Side-chain changes in a minibinder against a Flavobacterium Fn3-like protein

The surface covered by the binder combined short stretches of strand, bearing a tyrosine, a tryptophan and an isoleucine, with loops rich in asparagine and charged residues. It belonged to a C5a peptidase/subtilisin-like protease SBT2-like Fn3-like domain-containing protein from Flavobacterium. The binder, 67 residues long, met it with its second and third helices and the loop between them. All structures and binding effects here were model predictions, and experiments might show something different.

Target sequence: MKSKSTLKKAVKFVSNCKYIFLLSKNIFQKSIFSFTLFLISTISFAQSGACKTTLEVEKNRNYSNAGEDGAYFTLVLTNEGNSTDVYNLNAANVNSACSNNDGTGTSDNVNLNSTFLDNNSSLITSITVPANQTATFSIHLTVPQGTSFNKWNCTQINAVSTNCSNYTVNTVVHTIVNNPSEN

Starting binder: QPQSLYERAAQRLQQAGGQPLTESEKKLFQQAGKHLEKSGQSNAEDQLLDMMKEYDRQRRRRQQRQQ

Predicted structure:
Amino acid sequence: MKSKSTLKKAVKFVSNCKYIFLLSKNIFQKSIFSFTLFLISTISFAQSGACKTTLEVEKNRNYSNAGEDGAYFTLVLTNEGNSTDVYNLNAANVNSACSNNDGTGTSDNVNLNSTFLDNNSSLITSITVPANQTATFSIHLTVPQGTSFNKWNCTQINAVSTNCSNYTVNTVVHTIVNNPSEN
Amino acid sequence: QPQSLYERAAQRLQQAGGQPLTESEKKLFQQAGKHLEKSGQSNAEDQLLDMMKEYDRQRRRRQQRQQ
């Protein structure tokens, strides 16, 4: 025999569940909104932390001149990623493609030789940069025998990530070749 | 008349004790000054001065080797 007290408890339980459901709906909506705003913020942060590297010339000093000792540029490579990376270094003469920083025509530009040096002036072809760290290195541009003087060179410097597929950063330097027989 | 980038950098070189530029050196750095002005970089004058200082350093090393 089911008593009226059993039914009364069931009605109270249903009413309490309805009340809890209404309260949880409001809390759930507020929590979804707050969680969504938080996720939007973390998405932006996560995108910036994946593979993110910059290559710059020290103090943005992208112009120099090359005499018989050549020219040196100090490069600053920053790994803003979350893991150590190794960057393969290369350089190319980009004379005809270099109009953005030259200010004038490039048809008479000359080619230079390039090598990379660590901070001990030892030859390198790659550089290791820990997560969230900056490293420096140098490029040494030298003038091949027979190169015309008082002409510009434009060299693109590339750092190719080994961790991130098809991820390359670059900067460009401009060098004017000195007259080696100056009075 | 306003000074060119070359003239401002050359004045600063002289004030820093650099050797006077020859006529061909002046032409070289006037050309470099025009390129730097067109680059639009805010540090163009400082870069030209650094180029002049490096040139002077290399010239001094060459003169020492000839002694």

Each round tested a variant of the parent sequence, meaning the best-ranked design up to that point.

Round 1 changed Lys38 to Gln in helix 2, where the lysine only grazed target Gly103. In the model, this left affinity about unchanged. The glutamine brushed target Asp102, Gly103 and Thr104, and binder His35 lost a hydrogen bond to target Asp102. Neither side chain at position 38 seemed to contribute much, and lysine stayed.

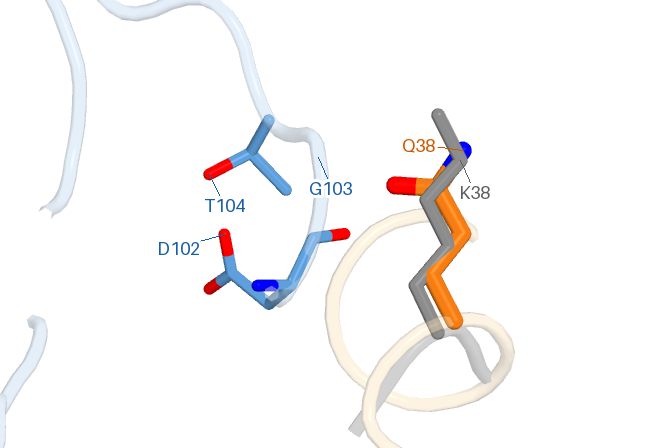
Lys38 (gray, overlaid on the new pose) to Gln (orange), with target Asp102, Gly103 and Thr104 in blue. Throughout, dashed lines are the polar contacts of just the one model drawn; the text counts only contacts that most of the models share.

Round 2 changed Gln41 to Leu in the loop and Asp46 to Glu in helix 3. Gln41 had lightly touched target Asn60, Asn62 and Tyr63, while the Asp46 backbone hydrogen-bonded to target Arg61. As modeled, the pair appeared to leave binding unaffected. Leu41 rested against target Tyr63 and Glu46 had no steady contact, so a small gain may have offset a small loss. Neither was kept.

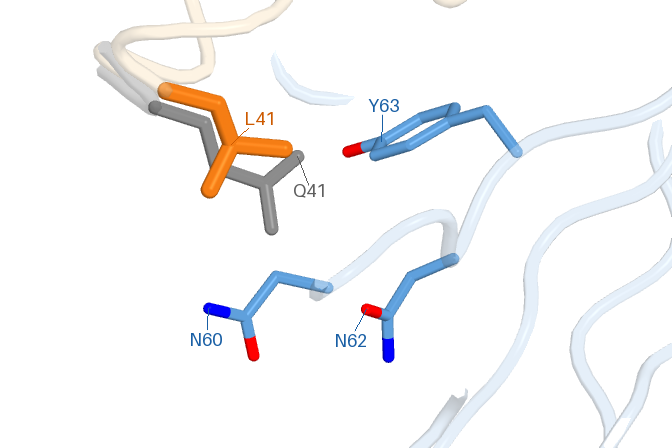
Gln41 to Leu, beside target Asn60, Asn62 and Tyr63.

Round 3 changed Lys38 to Ser, near target Gly103, and Asp50 to Tyr in helix 3, where the aspartate formed a salt bridge with target Arg61. The variant was predicted to perform on par with the parent sequence, which stayed. Ser38 lay against target Asn101, Tyr50 against target Arg61, and binder Tyr55 against target Asn65. An aromatic ring packed on arginine may have compensated for the lost charge pair.

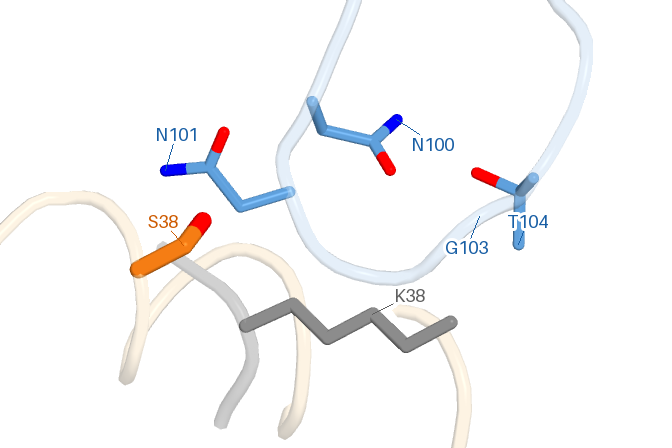
Lys38 to Ser, with target Asn100, Asn101, Gly103 and Thr104.

Round 4 changed Gln41 to Asn and Gln58 to Glu. Gln41 had skimmed target Asn60, Asn62 and Tyr63, and Gln58, in helix 3, hydrogen-bonded to the backbone of target Gly67 and Gly70. The computed effect on binding was positive, and both changes were carried forward. Asn41 hydrogen-bonded to target Asn60 and Asn62, while Glu58 settled against target Gly67 and Glu68, bonding to the latter's backbone. Binder His35 lost its bond to target Asp102. A closer fit to either target loop could explain the gain.

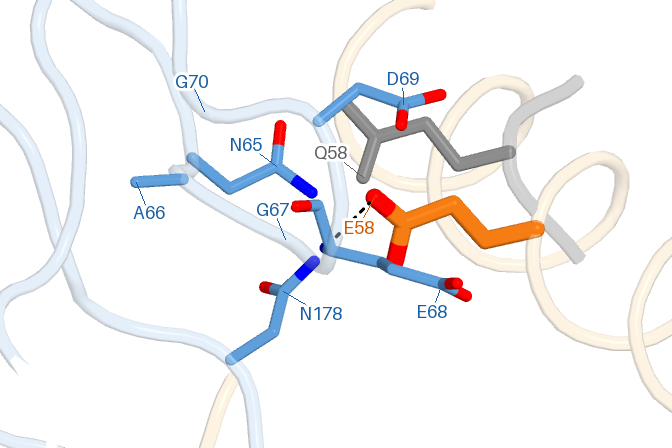
Gln58 to Glu, with target Asn65 through Gly70 and Asn178.

Round 5 changed His35 to Ala in helix 2. The histidine had hydrogen-bonded to target Tyr63 and pressed against that residue and target Asn100, Trp152 and His174. Versus the parent sequence, the variant was predicted to be the stronger binder, and it was adopted. Alanine kept only the packing with target Tyr63. The contacts did not explain the gain, although a bulky polar ring may have fitted poorly among the aromatic side chains.

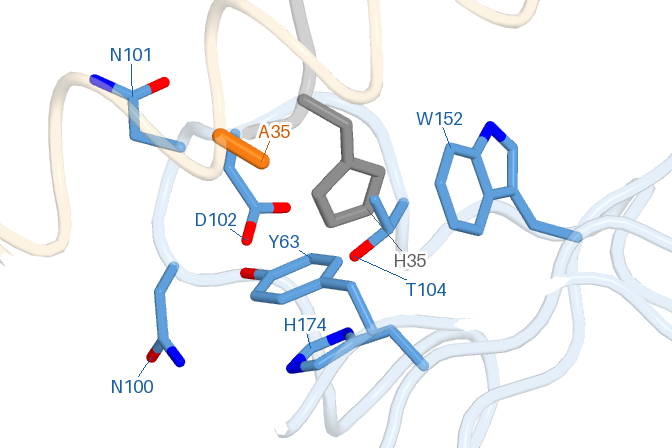
His35 to Ala, near target Tyr63, Asn100, Trp152 and His174.

Round 6 changed Asn41 back to Gln, where the asparagine hydrogen-bonded to the backbone of target Asn60. This kept predicted affinity about the same, and Asn41 stayed. Glutamine made the same bond and another to target Asn62. Either amide apparently served, which suggested that Glu58 had mattered more in round 4, though Ala35 was now present too.

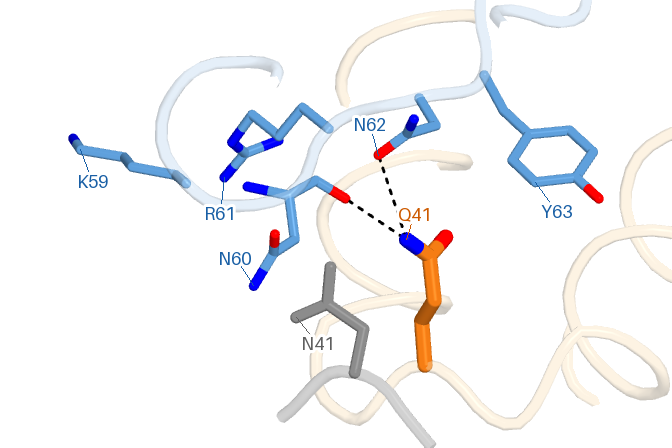
Asn41 to Gln, alongside target Lys59 through Tyr63.

Round 7 changed Asn43 to Lys in the loop and Glu58 to Thr. Asn43 had hydrogen-bonded to the backbone of target Lys59, and Glu58 engaged target Gly67 and Glu68. The modeled pair appeared to impair binding severely and was dropped. No reliable pose emerged. Lysine may have been repelled by target Lys59, or threonine may have been too short to reach its loop.

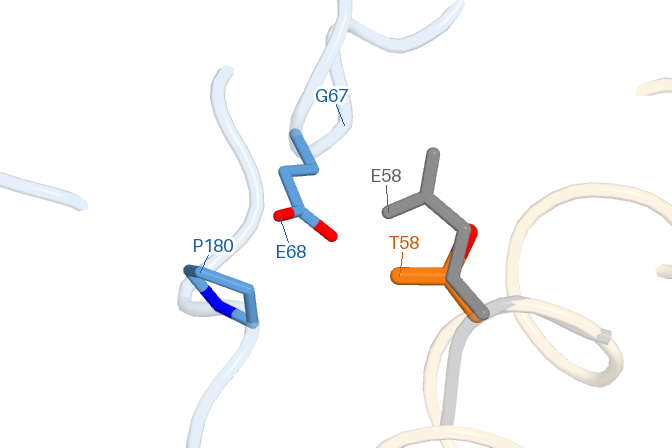
Glu58 to Thr, overlaid on the parent's pose, with target Gly67, Glu68 and Pro180.

Round 8 changed Met51 to Arg in helix 3, where methionine lay across target Tyr63, Ser64, Asn65 and Ile176. The variant performed far worse than the parent sequence in the prediction and was discarded. It could not be placed on the target with confidence. This single change probably forced a charge into a site suited to a flexible, nonpolar side chain.

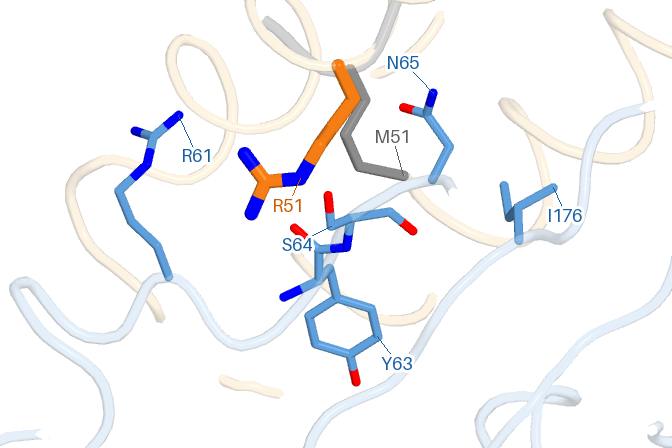
Met51 to Arg, overlaid on the parent's pose, with target Tyr63, Ser64, Asn65 and Ile176.

Round 9 changed Asp46 to Leu and Arg62 to Lys, both in helix 3. Asp46 had marginal contact with target Arg61, while Arg62 leaned on target Pro180 and hydrogen-bonded to its backbone. The predicted effect was negative, so neither was kept. Leu46 remained marginal, Lys62 lay against target Glu68 and Ser181, and binder Asn41 gained packing with target Asn60. Losing arginine's hydrogen bond was a plausible cause, but the changes were not tested separately.

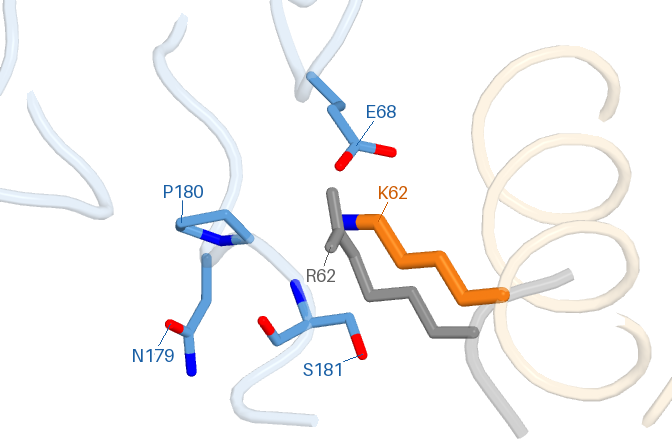
Arg62 to Lys, with target Glu68, Asn179, Pro180 and Ser181.

Round 10 changed Met51 to Ser and Glu58 to Lys. Met51 had covered target Tyr63 through Asn65 and Ile176, and Glu58 met target Gly67 and Glu68. The variant was expected to be a much weaker binder than the parent sequence and was set aside. Its pose was uncertain. Serine could have left the strand surface uncovered, and lysine, although opposite in charge to the acidic loop, could not accept a hydrogen bond as glutamate could.

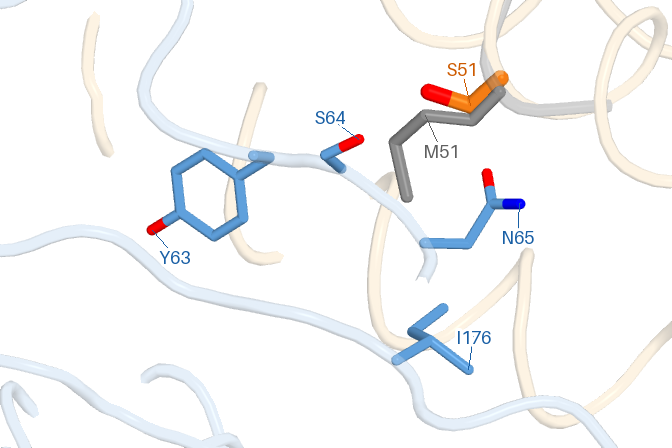
Met51 to Ser, overlaid on the parent's pose, with target Tyr63, Ser64, Asn65 and Ile176.

Round 11 changed Leu36 to Phe in helix 2, where leucine sat against target Tyr63. Predicted affinity was greatly diminished, and leucine stayed. Phenylalanine still touched that tyrosine, and binder Arg62 gained a hydrogen bond to the backbone of target Asn179, so the contacts did not explain the loss. The larger, rigid ring may have disturbed the seating of the helix.

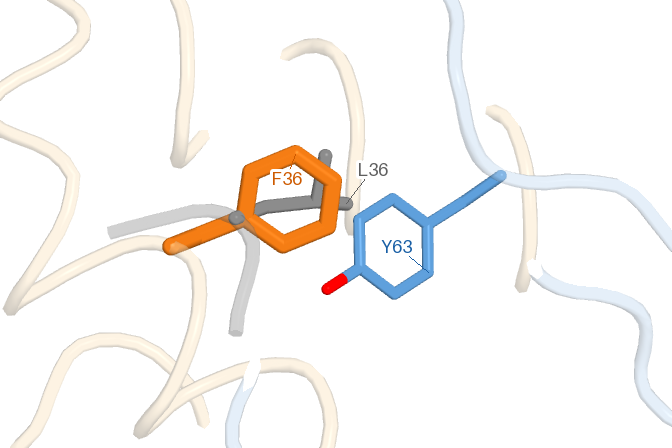
Leu36 to Phe, next to target Tyr63.

Round 12 changed Glu54 to Asn in helix 3, where glutamate scarcely reached target Asn65. This raised predicted affinity, and Asn54 joined the parent sequence. It hydrogen-bonded to target Asn65, and binder Glu58 gained packing with target Asp69. A short neutral amide, able both to donate and to accept hydrogen bonds, probably matched its partner better and reduced the negative charge near an acidic loop.

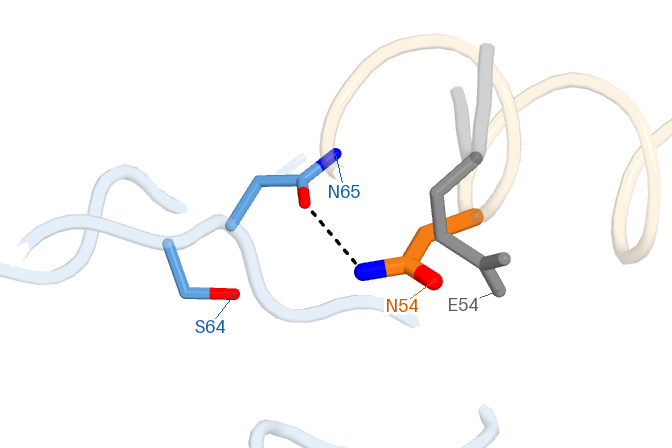
Glu54 to Asn, with target Ser64 and Asn65.

Round 13 changed Lys38 to Arg and Ser39 to Asn in helix 2, where the old residues rested on target Asn101 and Tyr63, respectively. The modeled pair appeared to leave binding unaffected and was not kept. Both new residues retained those partners, suggesting tolerance for similar polar side chains. A new salt bridge between binder Asp46 and target Arg61 brought no evident net benefit.

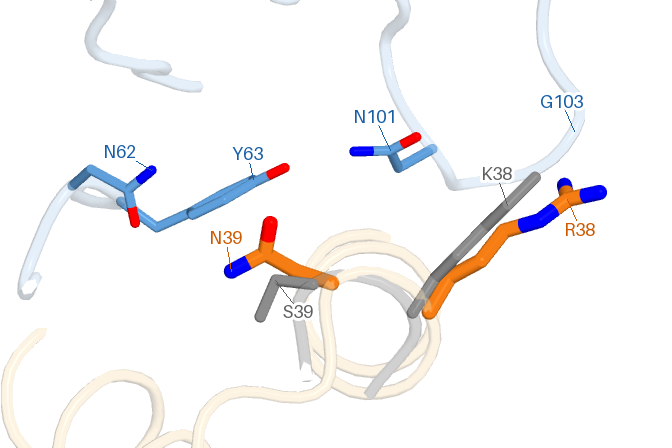
Lys38 to Arg and Ser39 to Asn, with target Asn62, Tyr63, Asn101 and Gly103.

Round 14 changed Leu36 to Tyr and Tyr55 to Glu. Leu36 had contacted target Tyr63, while Tyr55, in helix 3, lay on target Asn178 and hydrogen-bonded to the backbone of target Asn179. The variant was computed to perform far worse than the parent sequence and was rejected. No dependable pose was found. A ring at position 36 may have crowded the site, as suspected in round 11, and glutamate may have been repelled by target Glu182.

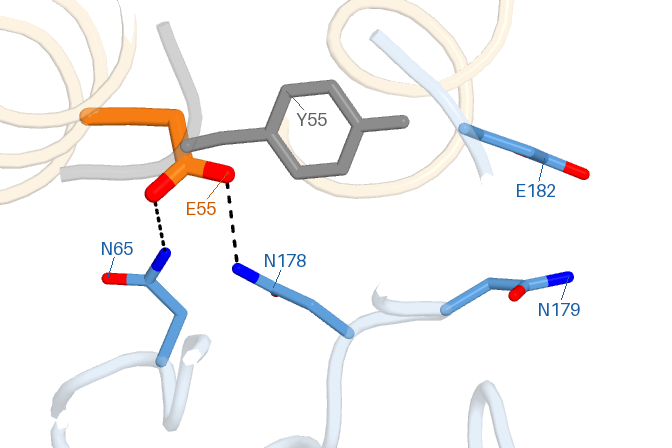
Tyr55 to Glu, with target Asn65, Asn178, Asn179 and Glu182.

Round 15 changed Ser39 to Trp and Gln47 to Lys. Ser39 had touched target Tyr63, while Gln47, in helix 3, hydrogen-bonded to the backbone of target Asn60, Asn62 and Tyr63 and lay against target Arg61. The predicted effect was strongly negative, and neither was kept. The model gave no trustworthy placement. Lysine probably could not reproduce the amide's bonding pattern, though tryptophan's bulk could also have been responsible.

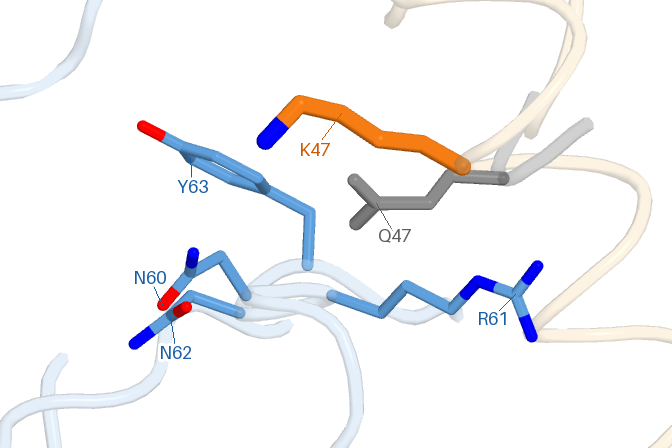
Gln47 to Lys, with target Asn60 through Tyr63.

Round 16 changed Leu28 to Asn in helix 2 and Arg59 to His in helix 3. Leu28 had nestled against target Asn150 and Ile176, and Arg59 against target Asn183. The variant was predicted to be by far the weaker binder, so the parent sequence stood. Asn28 kept only target Asn150, His59 hydrogen-bonded to target Ser181, and binder Glu58 lost its packing with target Asp69. Losing nonpolar contact with target Ile176 was a likely cause, though not an isolated one.

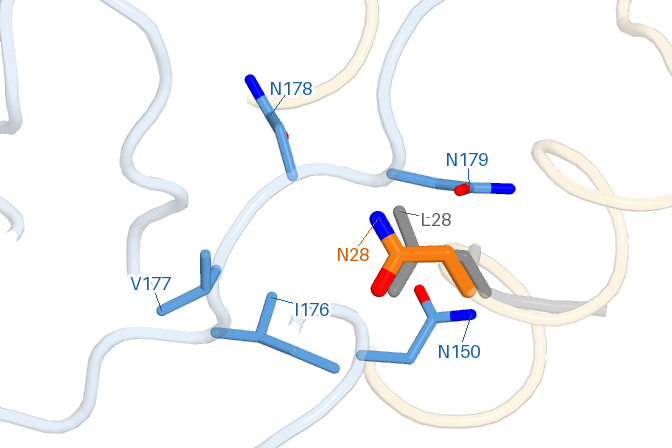
Leu28 to Asn, with target Asn150 and Ile176 through Asn179.

Round 17 changed Glu25 to Ala and Gln31 to Met in helix 2. Glu25 had grazed target Glu182, while Gln31 hydrogen-bonded to target Asp102 and packed against it and target Ile176. Predicted affinity improved over the parent sequence, and both were kept. Ala25 still grazed target Glu182, and Met31 lay on target Ile176. New hydrogen bonds joined the binder's Ser24 backbone to target Asn150, its Tyr55 to target Glu182, and its Arg59 to the backbone of target Asn183. Reduced charge repulsion, better nonpolar packing or both may have helped.

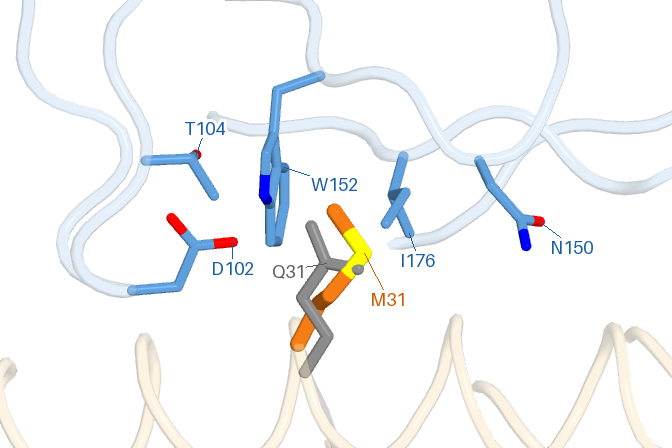
Gln31 to Met, with target Asp102, Thr104, Asn150, Trp152 and Ile176.

The best design overall came from round 17 and was predicted to bind far better than the start. It carried Glu25 to Ala, Gln31 to Met, His35 to Ala, Gln41 to Asn, Glu54 to Asn and Gln58 to Glu, and its interface was modeled with confidence.

Final binder: QPQSLYERAAQRLQQAGGQPLTESAKKLFQMAGKALEKSGNSNAEDQLLDMMKNYDRERRRRQQRQQ

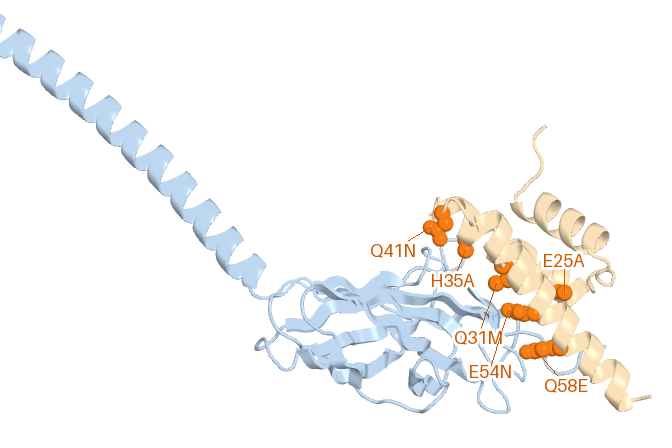
The final complex, with the target pale blue, the binder pale orange and side chains that differ from the start as orange spheres.

The predictions favored nonpolar side chains of suitable size over target Tyr63, Trp152 and Ile176: leucine at binder positions 28 and 36, methionine at 31 and 51, and alanine at 35. Around that patch they favored amides for hydrogen bonding, with asparagine or glutamine at 41 and asparagine at 54, alongside the retained Asn43 and Gln47. Binder Tyr55, Glu58, Arg59 and Arg62 held the target's acidic loops, while position 38 tolerated several polar residues.

The clearest things to avoid, each predicted from a single change, were arginine at binder position 51 and phenylalanine at 36, followed by histidine at 35 and glutamate at 54. Paired changes argued less directly against polar residues at 28 and 51, tryptophan at 39, lysine at 43, 47 or 58, and glutamate at 55.